The target is an Lrp/AsnC ligand binding domain-containing protein from Actinoallomurus.

Target sequence: MATVSTKSDRTTVIEALVRIRMADQVPPEPFETWLRDRPAVRGVWSLSGDCDYEIRLTTASLDELTAELRALRHQGVEQTNTCLLLREIF

Starting nanobody binder, numbered sequentially along the chain: EVQLVESGGGLVQPGGSLRLSCTASGMIGDILGMGWYRQAPGNQRELAATIFGGGLTVYADSVKGRFTISRDKNTVYLQMNSLKPEDTAVYYCHLMSDGTDNRAANYWGQGTQVTVSS

Computed backbone of the complex, before any changes:
Amino acid sequence: MATVSTKSDRTTVIEALVRIRMADQVPPEPFETWLRDRPAVRGVWSLSGDCDYEIRLTTASLDELTAELRALRHQGVEQTNTCLLLREIF
Amino acid sequence: EVQLVESGGGLVQPGGSLRLSCTASGMIGDILGMGWYRQAPGNQRELAATIFGGGLTVYADSVKGRFTISRDKNTVYLQMNSLKPEDTAVYYCHLMSDGTDNRAANYWGQGTQVTVSS
Repeated sequence: MATVSTKSDRTTVIEALVRIRMADQVPPEPFETWLRDRPAVRGVWSLSGDCDYEIRLTTASLDELTAELRALRHQGVEQTNTCLLLREIF
Repeated sequence: EVQLVESGGGLVQPGGSLRLSCTASGMIGDILGMGWYRQAPGNQRELAATIFGGGLTVYADSVKGRFTISRDKNTVYLQMNSLKPEDTAVYYCHLMSDGTDNRAANYWGQGTQVTVSS
């Protein structure tokens, strides 16, 4: 992790987009409820195609991101694909 | 490798109970979920119950209230109460573990027969 200049007392905020495919026959409601209770989860979208969701995570560190991804995998998720957001263009 | 050892199947009268267990051993990795699928003759394999690492349990509608899934480390249990003839099937232990490519690895037991008959 690199230190980045910011206007706040946090020097770095980690933002990630995570594409998720759920395990077989897992109902959506318990998972979506669990996501709603996670402070790091800032957005959730249901997707068409071969993935079920995209979520936006905001964490204070890579260690926190790793912990959130691990917690996520224990909630009925079969596959994840994670991309870090480097900069917001619009 | 990964091995799943099942026990607890058998023949029981309607209204009876059975308890299935399945122990995973070998190079398992993180256990993301364990559970039971069942297959009756002429049918597709269907979920009976799963317990995930975070504690979420999922049951087929046909078994809710009668079956209870639980896990202790590498062993998953299925308590089957108030058994009906419709529960007759081969029950397969299922393990979902953390894989190496952001994708879970899935493992299956050899199956144990449950027969509910008067």

All structures and binding effects here are computed predictions, not measurements.

## Candidate 1

Problem: In the starting design, the first parent, Leu32 in CDR1 rests against target Arg73 and His74, and Gly54 in CDR2 shares a backbone hydrogen bond with that histidine. How does p.Leu32Ala with p.Gly54Asn look for binding?

Solution: Poor; predicted binding deteriorates greatly. The variant has no reliable modelled placement. Alanine may give up packing and asparagine may disturb the loop, but their effects cannot be separated.

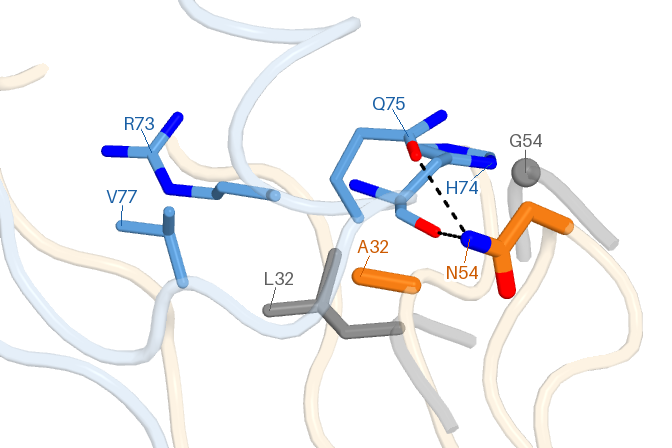
Mutations p.Leu32Ala and p.Gly54Asn near target Arg73 and His74, with old side chains gray, new ones orange and target residues blue. These views use one predicted model apiece and draw its polar contacts as dashes; only those that persist from model to model count as bonds in the text.

## Candidate 2

Problem: Binder Val58 in CDR2 touches target Pro27, while Arg103 in CDR3 lies against target Gln79, near the like-charged Arg21. Say we introduce p.Val58Leu and p.Arg103His. Gain, loss, or no real change in binding?

Solution: A predicted loss. Leu58 spans target Gln25, Val26 and Pro27, and His103 adds a hydrogen bond to target Gln79. These seemingly useful contacts do not explain the decline.

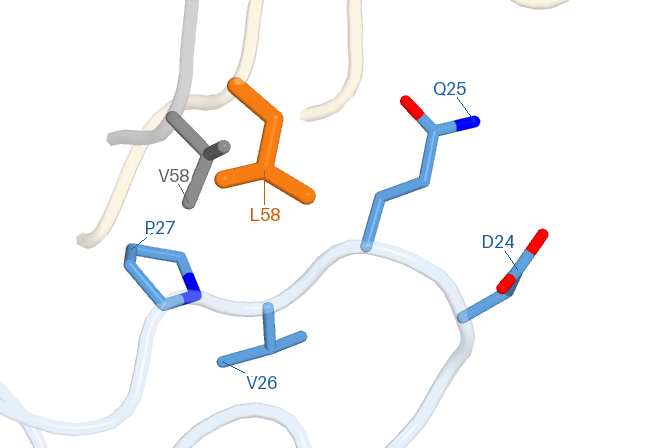
Mutation p.Val58Leu beside target Gln25, Val26 and Pro27.

## Candidate 3

Problem: In CDR2, Phe52 sits against target Ala23, Val26 and Gly76, and Leu56 against target Pro30. True or false: relative to the parent, p.Phe52His with p.Leu56Phe would favor binding.

Solution: False; the pair is predicted to disfavor binding. His52 keeps only target Gly76, while Phe56 leaves Pro30 for target Val26, Gln75 and Gly76. The smaller, more polar histidine probably covers this nonpolar patch less well.

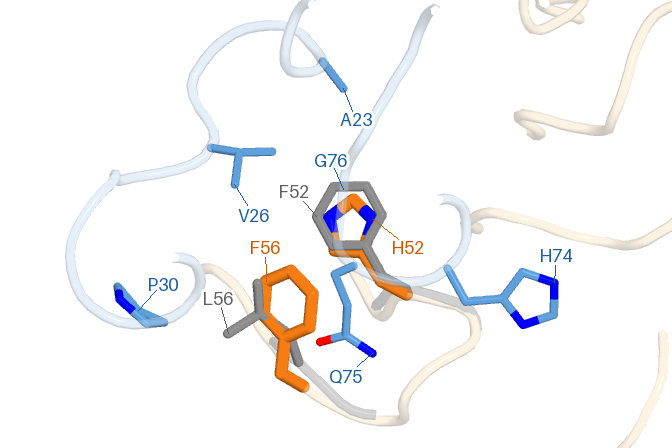
Mutations p.Phe52His and p.Leu56Phe among target Ala23, Val26, Pro30 and Gly76.

## Candidate 4

Problem: Binder Gly54 bonds to the backbone of target His74, and binder Arg103 touches target Gln79 near Arg21. Claim: a variant with p.Gly54Asn and p.Arg103Asp binds about as well as the parent. True or false?

Solution: False; it is predicted to bind far worse, and no convincing complex emerges. Aspartate might be expected to suit the positive target Arg21, but no benefit shows alongside the glycine replacement.

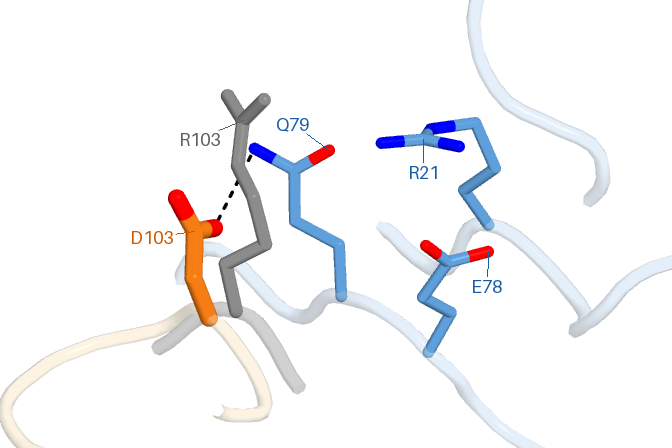
Mutation p.Arg103Asp near target Arg21, Glu78 and Gln79.

## Candidate 5

Problem: Ala104 in CDR3 touches target Glu78 and pairs with its backbone, as binder Gly54 pairs with target His74. Following p.Gly54Ser and p.Ala104Lys, how does binding compare with the parent's?

Solution: Predicted binding is much worse, with no dependable arrangement to inspect. Backbone hydrogen bonds require a close approach, which a larger side chain at either site could hinder.

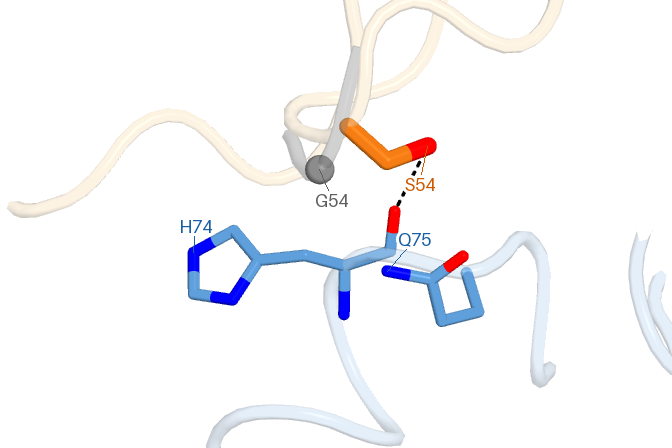
Mutation p.Gly54Ser beside target His74 and Gln75.

## Candidate 6

Problem: Binder Phe52 covers target Ala23, Val26 and Gly76, while binder Arg103 meets target Gln79 near Arg21. How does p.Phe52Tyr with p.Arg103Lys look for binding?

Solution: Promising: predicted binding improves, and this variant becomes the parent. Both residues keep the same partners, and Lys103 still lies near the positive target Arg21. Preserving an aromatic ring and a long, flexible side chain probably preserves the fit, but the contacts do not explain the gain.

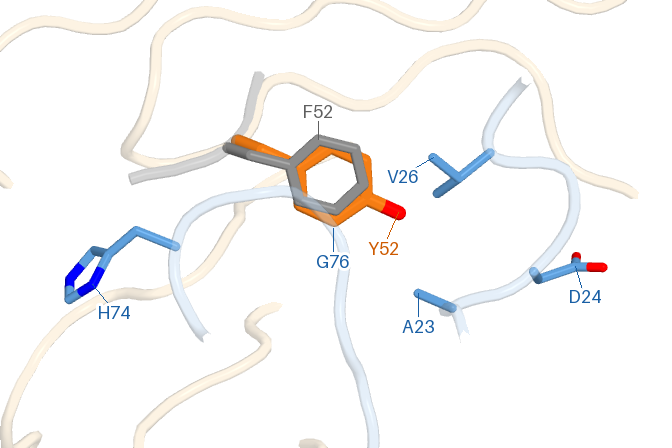
Mutation p.Phe52Tyr among target Ala23, Val26 and Gly76.

## Candidate 7

Problem: Binder Leu56 contacts target Pro30, and binder Lys103 contacts target Gln79. Say we introduce p.Leu56Thr and p.Lys103Tyr. Gain, loss, or no real change?

Solution: A large predicted loss. Thr56 only grazes target Gln75, while Tyr103 hydrogen-bonds to target Gln79. Binder Asn102 gains packing against target Thr80, but binder Met96 loses target Ala23. The lost nonpolar contacts may outweigh the additions.

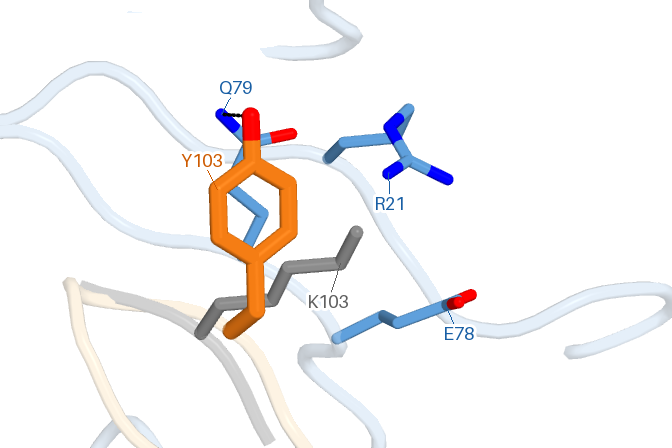
Mutation p.Lys103Tyr near target Arg21 and Gln79.

## Candidate 8

Problem: Ile31 in CDR1 brushes target His74, and Asp98 in CDR3 forms a salt bridge with target Arg73. True or false: p.Ile31Pro with p.Asp98Tyr would favor binding over the parent.

Solution: False; the prediction is strongly unfavorable, and the binder's placement is uncertain. Tyrosine cannot supply the salt bridge's negative charge, and proline may distort CDR1.

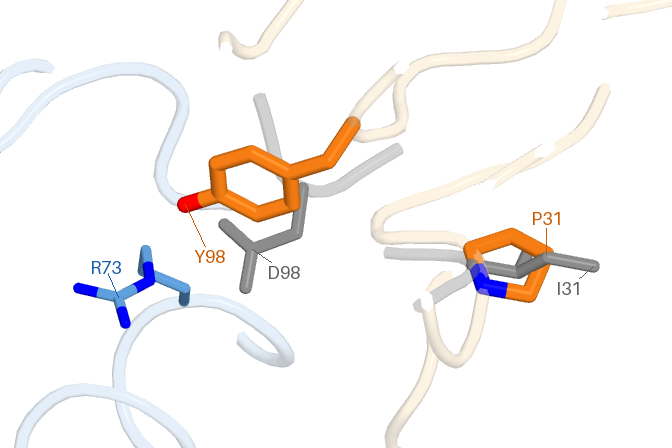
Mutations p.Ile31Pro and p.Asp98Tyr, overlaid on the parent's pose, with target Arg73.

## Candidate 9

Problem: Binder Tyr52 lies on target Ala23, Val26 and Gly76, while Asn106 in CDR3 just reaches target Glu78. Claim: a variant with p.Tyr52Asp and p.Asn106Tyr roughly matches the parent in binding. True or false?

Solution: False; predicted binding is far worse, with no trustworthy bound structure. Putting a small charged group on a nonpolar patch is probably costly, though the bulkier Tyr106 may contribute.

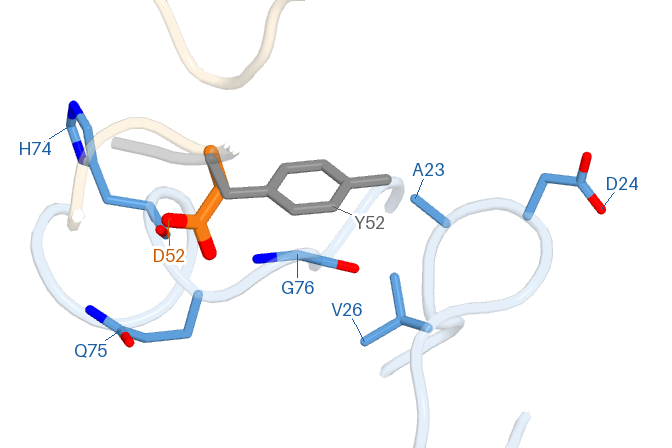
Mutation p.Tyr52Asp, overlaid on the parent's pose, near target Ala23, Val26 and Gly76.

## Candidate 10

Problem: Binder Asp98 pairs its charge with target Arg73, and binder Ala104 bonds to the backbone of target Glu78. Following p.Asp98His and p.Ala104Met, how does the binder compare with the parent?

Solution: It is predicted to bind much worse and cannot be placed reliably. Histidine probably forfeits the salt bridge, while methionine may crowd the target strand.

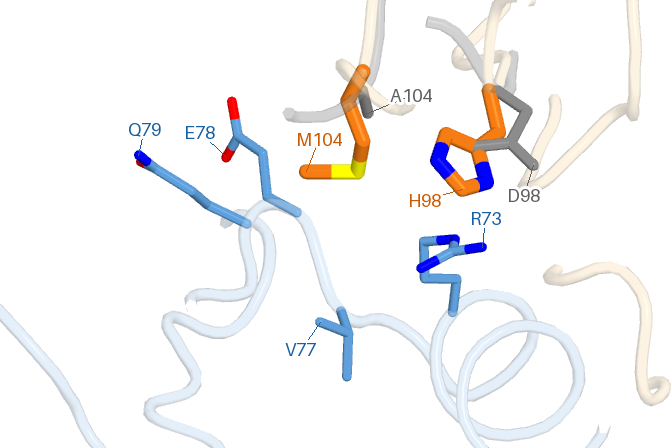
Mutations p.Asp98His and p.Ala104Met, overlaid on the parent's pose, near target Arg73 and Glu78.

## Candidate 11

Problem: Asp30 in CDR1 forms a salt bridge with target Arg70 and touches His74. Binder Tyr52 covers target Ala23, Val26 and Gly76. How does p.Asp30Val with p.Tyr52Val look for binding?

Solution: Poor; predicted binding falls steeply, leaving no well-defined complex. Valine offers neither aspartate's charge nor tyrosine's broad ring, and either loss could matter.

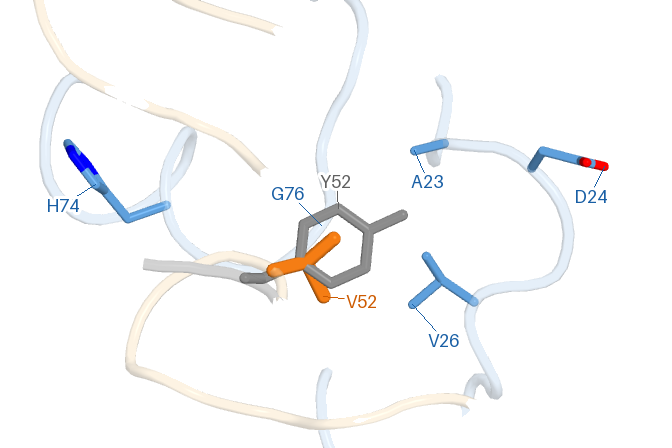
Mutation p.Tyr52Val, overlaid on the parent's pose, near target Ala23, Val26 and Gly76.

## Candidate 12

Problem: Binder Leu32 leans on target Arg73 and His74, and binder Asp98 forms a salt bridge with the same arginine. Say we introduce p.Leu32Val and p.Asp98Gly. Gain, loss, or no real change?

Solution: A predicted loss. Val32 reaches only target Arg73, and Gly98 makes no lasting contact. Other contacts shift, including a new hydrogen bond from binder Asp30 to target His74, but apparently do not offset the looser hold on this target helix.

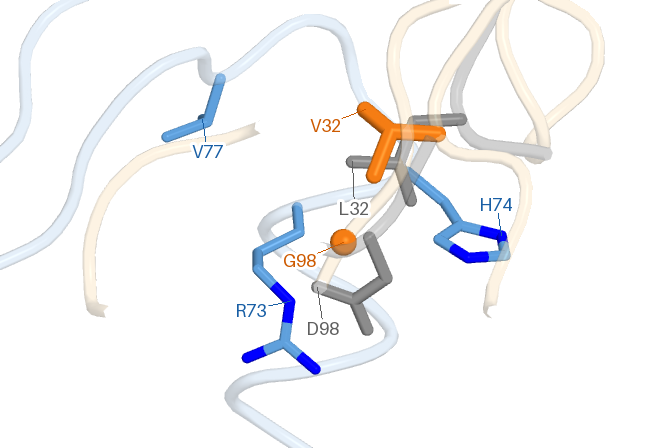
Mutations p.Leu32Val and p.Asp98Gly around target Arg73 and His74.

## Candidate 13

Problem: Binder Asp30 engages target Arg70 and His74, while Asn102 in CDR3 shares a backbone hydrogen bond with target Thr80. True or false: p.Asp30Trp with p.Asn102Leu would favor binding over the parent.

Solution: False; binding is predicted to suffer greatly, and the modelled placement is unreliable. Tryptophan adds bulk and removes the charge partner of target Arg70, a plausible cause, although Leu102 may also contribute.

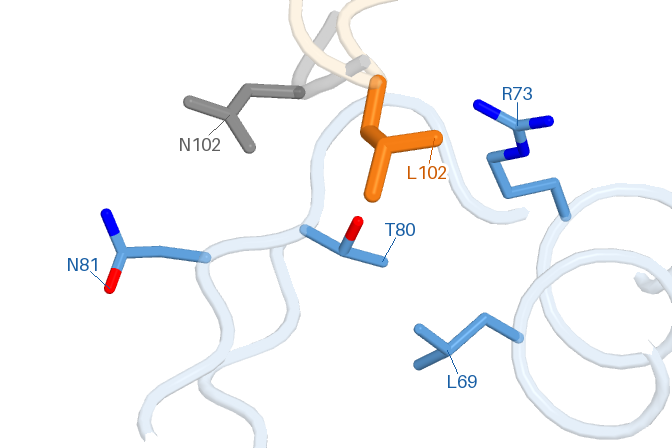
Mutation p.Asn102Leu near target Arg73 and Thr80.

## Candidate 14

Problem: Binder Val58 touches target Gln25 and Pro27, and binder Asn102 pairs with the backbone of target Thr80. Claim: a variant with p.Val58Asn and p.Asn102Gly binds about as well as the parent. True or false?

Solution: True, predicted binding is about equal, and the parent stays. Asn58 retains target Pro27 and hydrogen-bonds to the backbone of target Gln25. Gly102 keeps its backbone bond, which needs no side chain and may explain the tolerance.

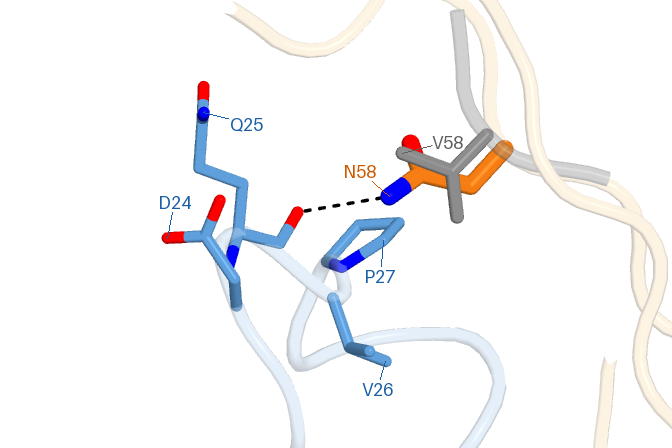
Mutation p.Val58Asn beside target Gln25 and Pro27.

## Candidate 15

Problem: In CDR3, Ala105 has no persistent target contact, and Asn106 only skims target Glu78. Following p.Ala105Val and p.Asn106His, how does the binder compare with the parent?

Solution: It is predicted to bind better and becomes the parent. His106 hydrogen-bonds to target Glu78, while Val105 still lacks a steady partner. Binder Ile31 gains a backbone hydrogen bond to target His74, and binder Asp98 adds packing against target Arg73. Histidine's longer reach may help, but valine could also act through the loop's shape.

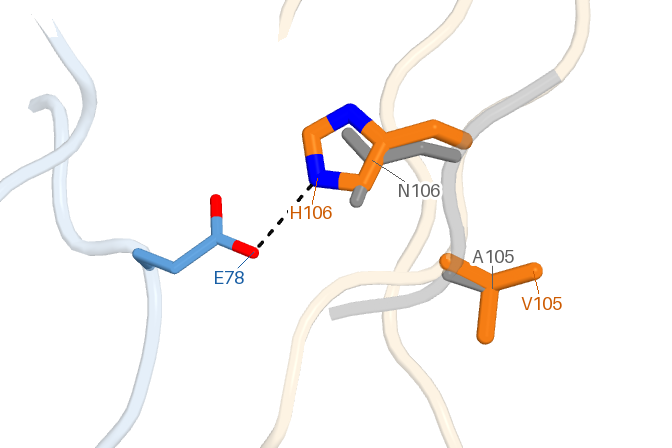
Mutations p.Ala105Val and p.Asn106His with target Glu78.

## Candidate 16

Problem: Gly29 in CDR1 has no regular target partner, while binder Asp98 rests against target Arg73 in a salt bridge. How does p.Gly29Ser with p.Asp98Glu look for binding?

Solution: Unremarkable, with predicted binding essentially unchanged, so the parent stays. Ser29 remains unengaged, and Glu98 keeps both interactions, probably because the charge is conserved. At target His74, binder Asp30 trades packing for a hydrogen bond, and binder Gly53 loses its backbone bond.

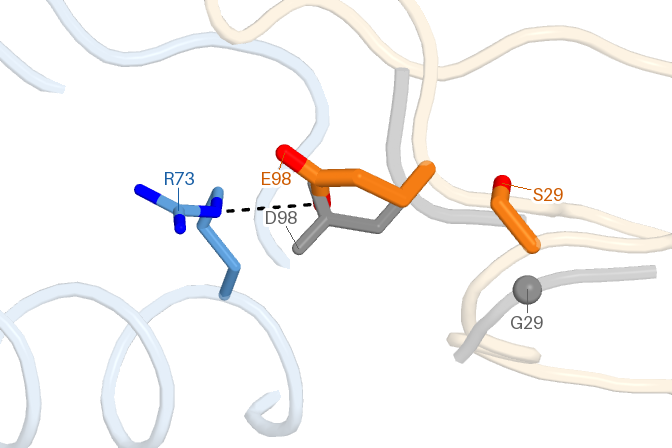
Mutations p.Gly29Ser and p.Asp98Glu with target Arg73.

## Candidate 17

Problem: Binder Asp98 holds target Arg73, and binder Ala104 touches target Glu78 and bonds to its backbone. Say we introduce p.Asp98Glu and p.Ala104Arg. Gain, loss, or no real change?

Solution: A large predicted loss. Glu98 keeps only the salt bridge, and Arg104 touches target Glu78 without the backbone bond. Binder Asp30, Ile31 and Gly53 also lose interactions with target His74. Since Glu98 is tolerated in candidate 16, arginine's bulk is the likelier cause, despite its complementary charge.

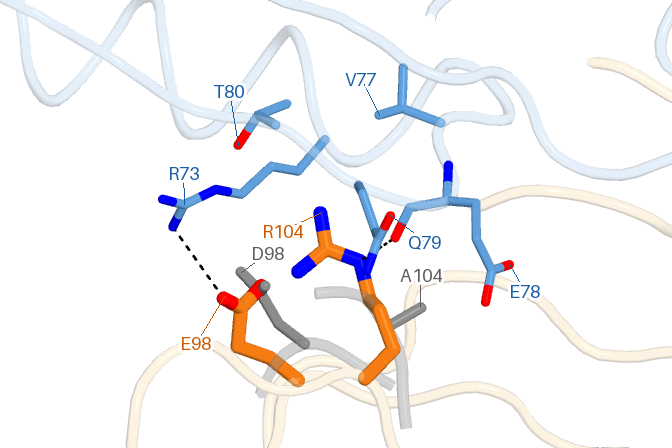
Mutations p.Asp98Glu and p.Ala104Arg near target Arg73 and Glu78.

## Candidate 18

Problem: Binder Gly54 bonds to the backbone of target His74, and binder Asn102 hydrogen-bonds to target Arg73 and the Thr80 backbone. True or false: p.Gly54Leu with p.Asn102Asp would favor binding over the parent.

Solution: False; the pair is predicted to disfavor binding. Leu54 has no stable contact. Asp102 keeps the backbone bond and rests against target Thr80, but loses the bond to target Arg73. Every variant replacing Gly54 fares worse, suggesting that the loop needs glycine's small size or flexibility.

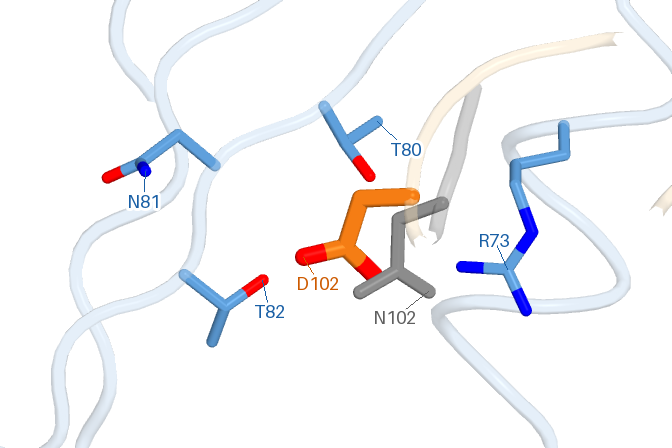
Mutation p.Asn102Asp near target Arg73 and Thr80.

## The resulting design

The best design is candidate 15, which carries p.Phe52Tyr, p.Arg103Lys, p.Ala105Val and p.Asn106His. It is predicted to bind far better than the starting design, with a confidently modelled interface.

Final sequence: EVQLVESGGGLVQPGGSLRLSCTASGMIGDILGMGWYRQAPGNQRELAATIYGGGLTVYADSVKGRFTISRDKNTVYLQMNSLKPEDTAVYYCHLMSDGTDNKAVHYWGQGTQVTVSS

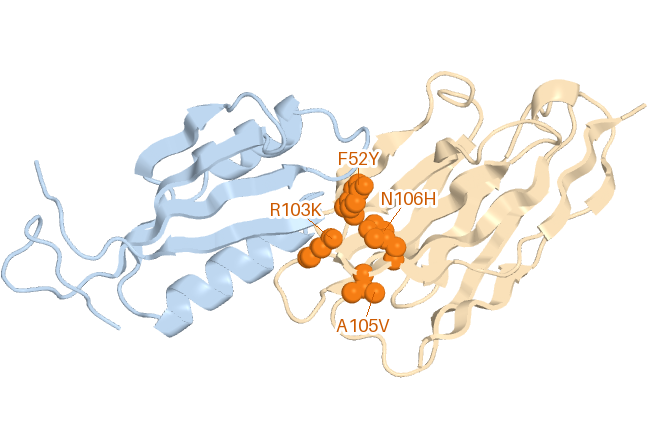
The whole final complex, with the target pale blue, the binder pale orange and side chains that differ from the start as orange spheres.

## What the target wants

Mutations come in pairs throughout, so preferences at single positions are inferences.

At the target helix bearing Arg70, Arg73 and His74, the predictions favor acidic binder residues: Asp30 opposite Arg70, and Asp or Glu at 98 opposite Arg73. They also favor binder Leu32 for packing and Gly54 for a close backbone approach to His74. Over target Ala23, Val26 and Gly76, they favor a large aromatic ring at binder position 52, with Leu56 kept against target Pro30.

Along the target strand from Glu78 to Thr80, they favor backbone pairing through binder positions 102 and 104, with asparagine or glycine at 102 and a small alanine at 104. Binder Lys103, Val105 and the hydrogen-bonding His106 complete the best combination.

The predictions argue against removing either binder acid, shortening Leu32, putting smaller residues at 52, or enlarging Gly54 or Ala104, even when a larger side chain offers a matching charge.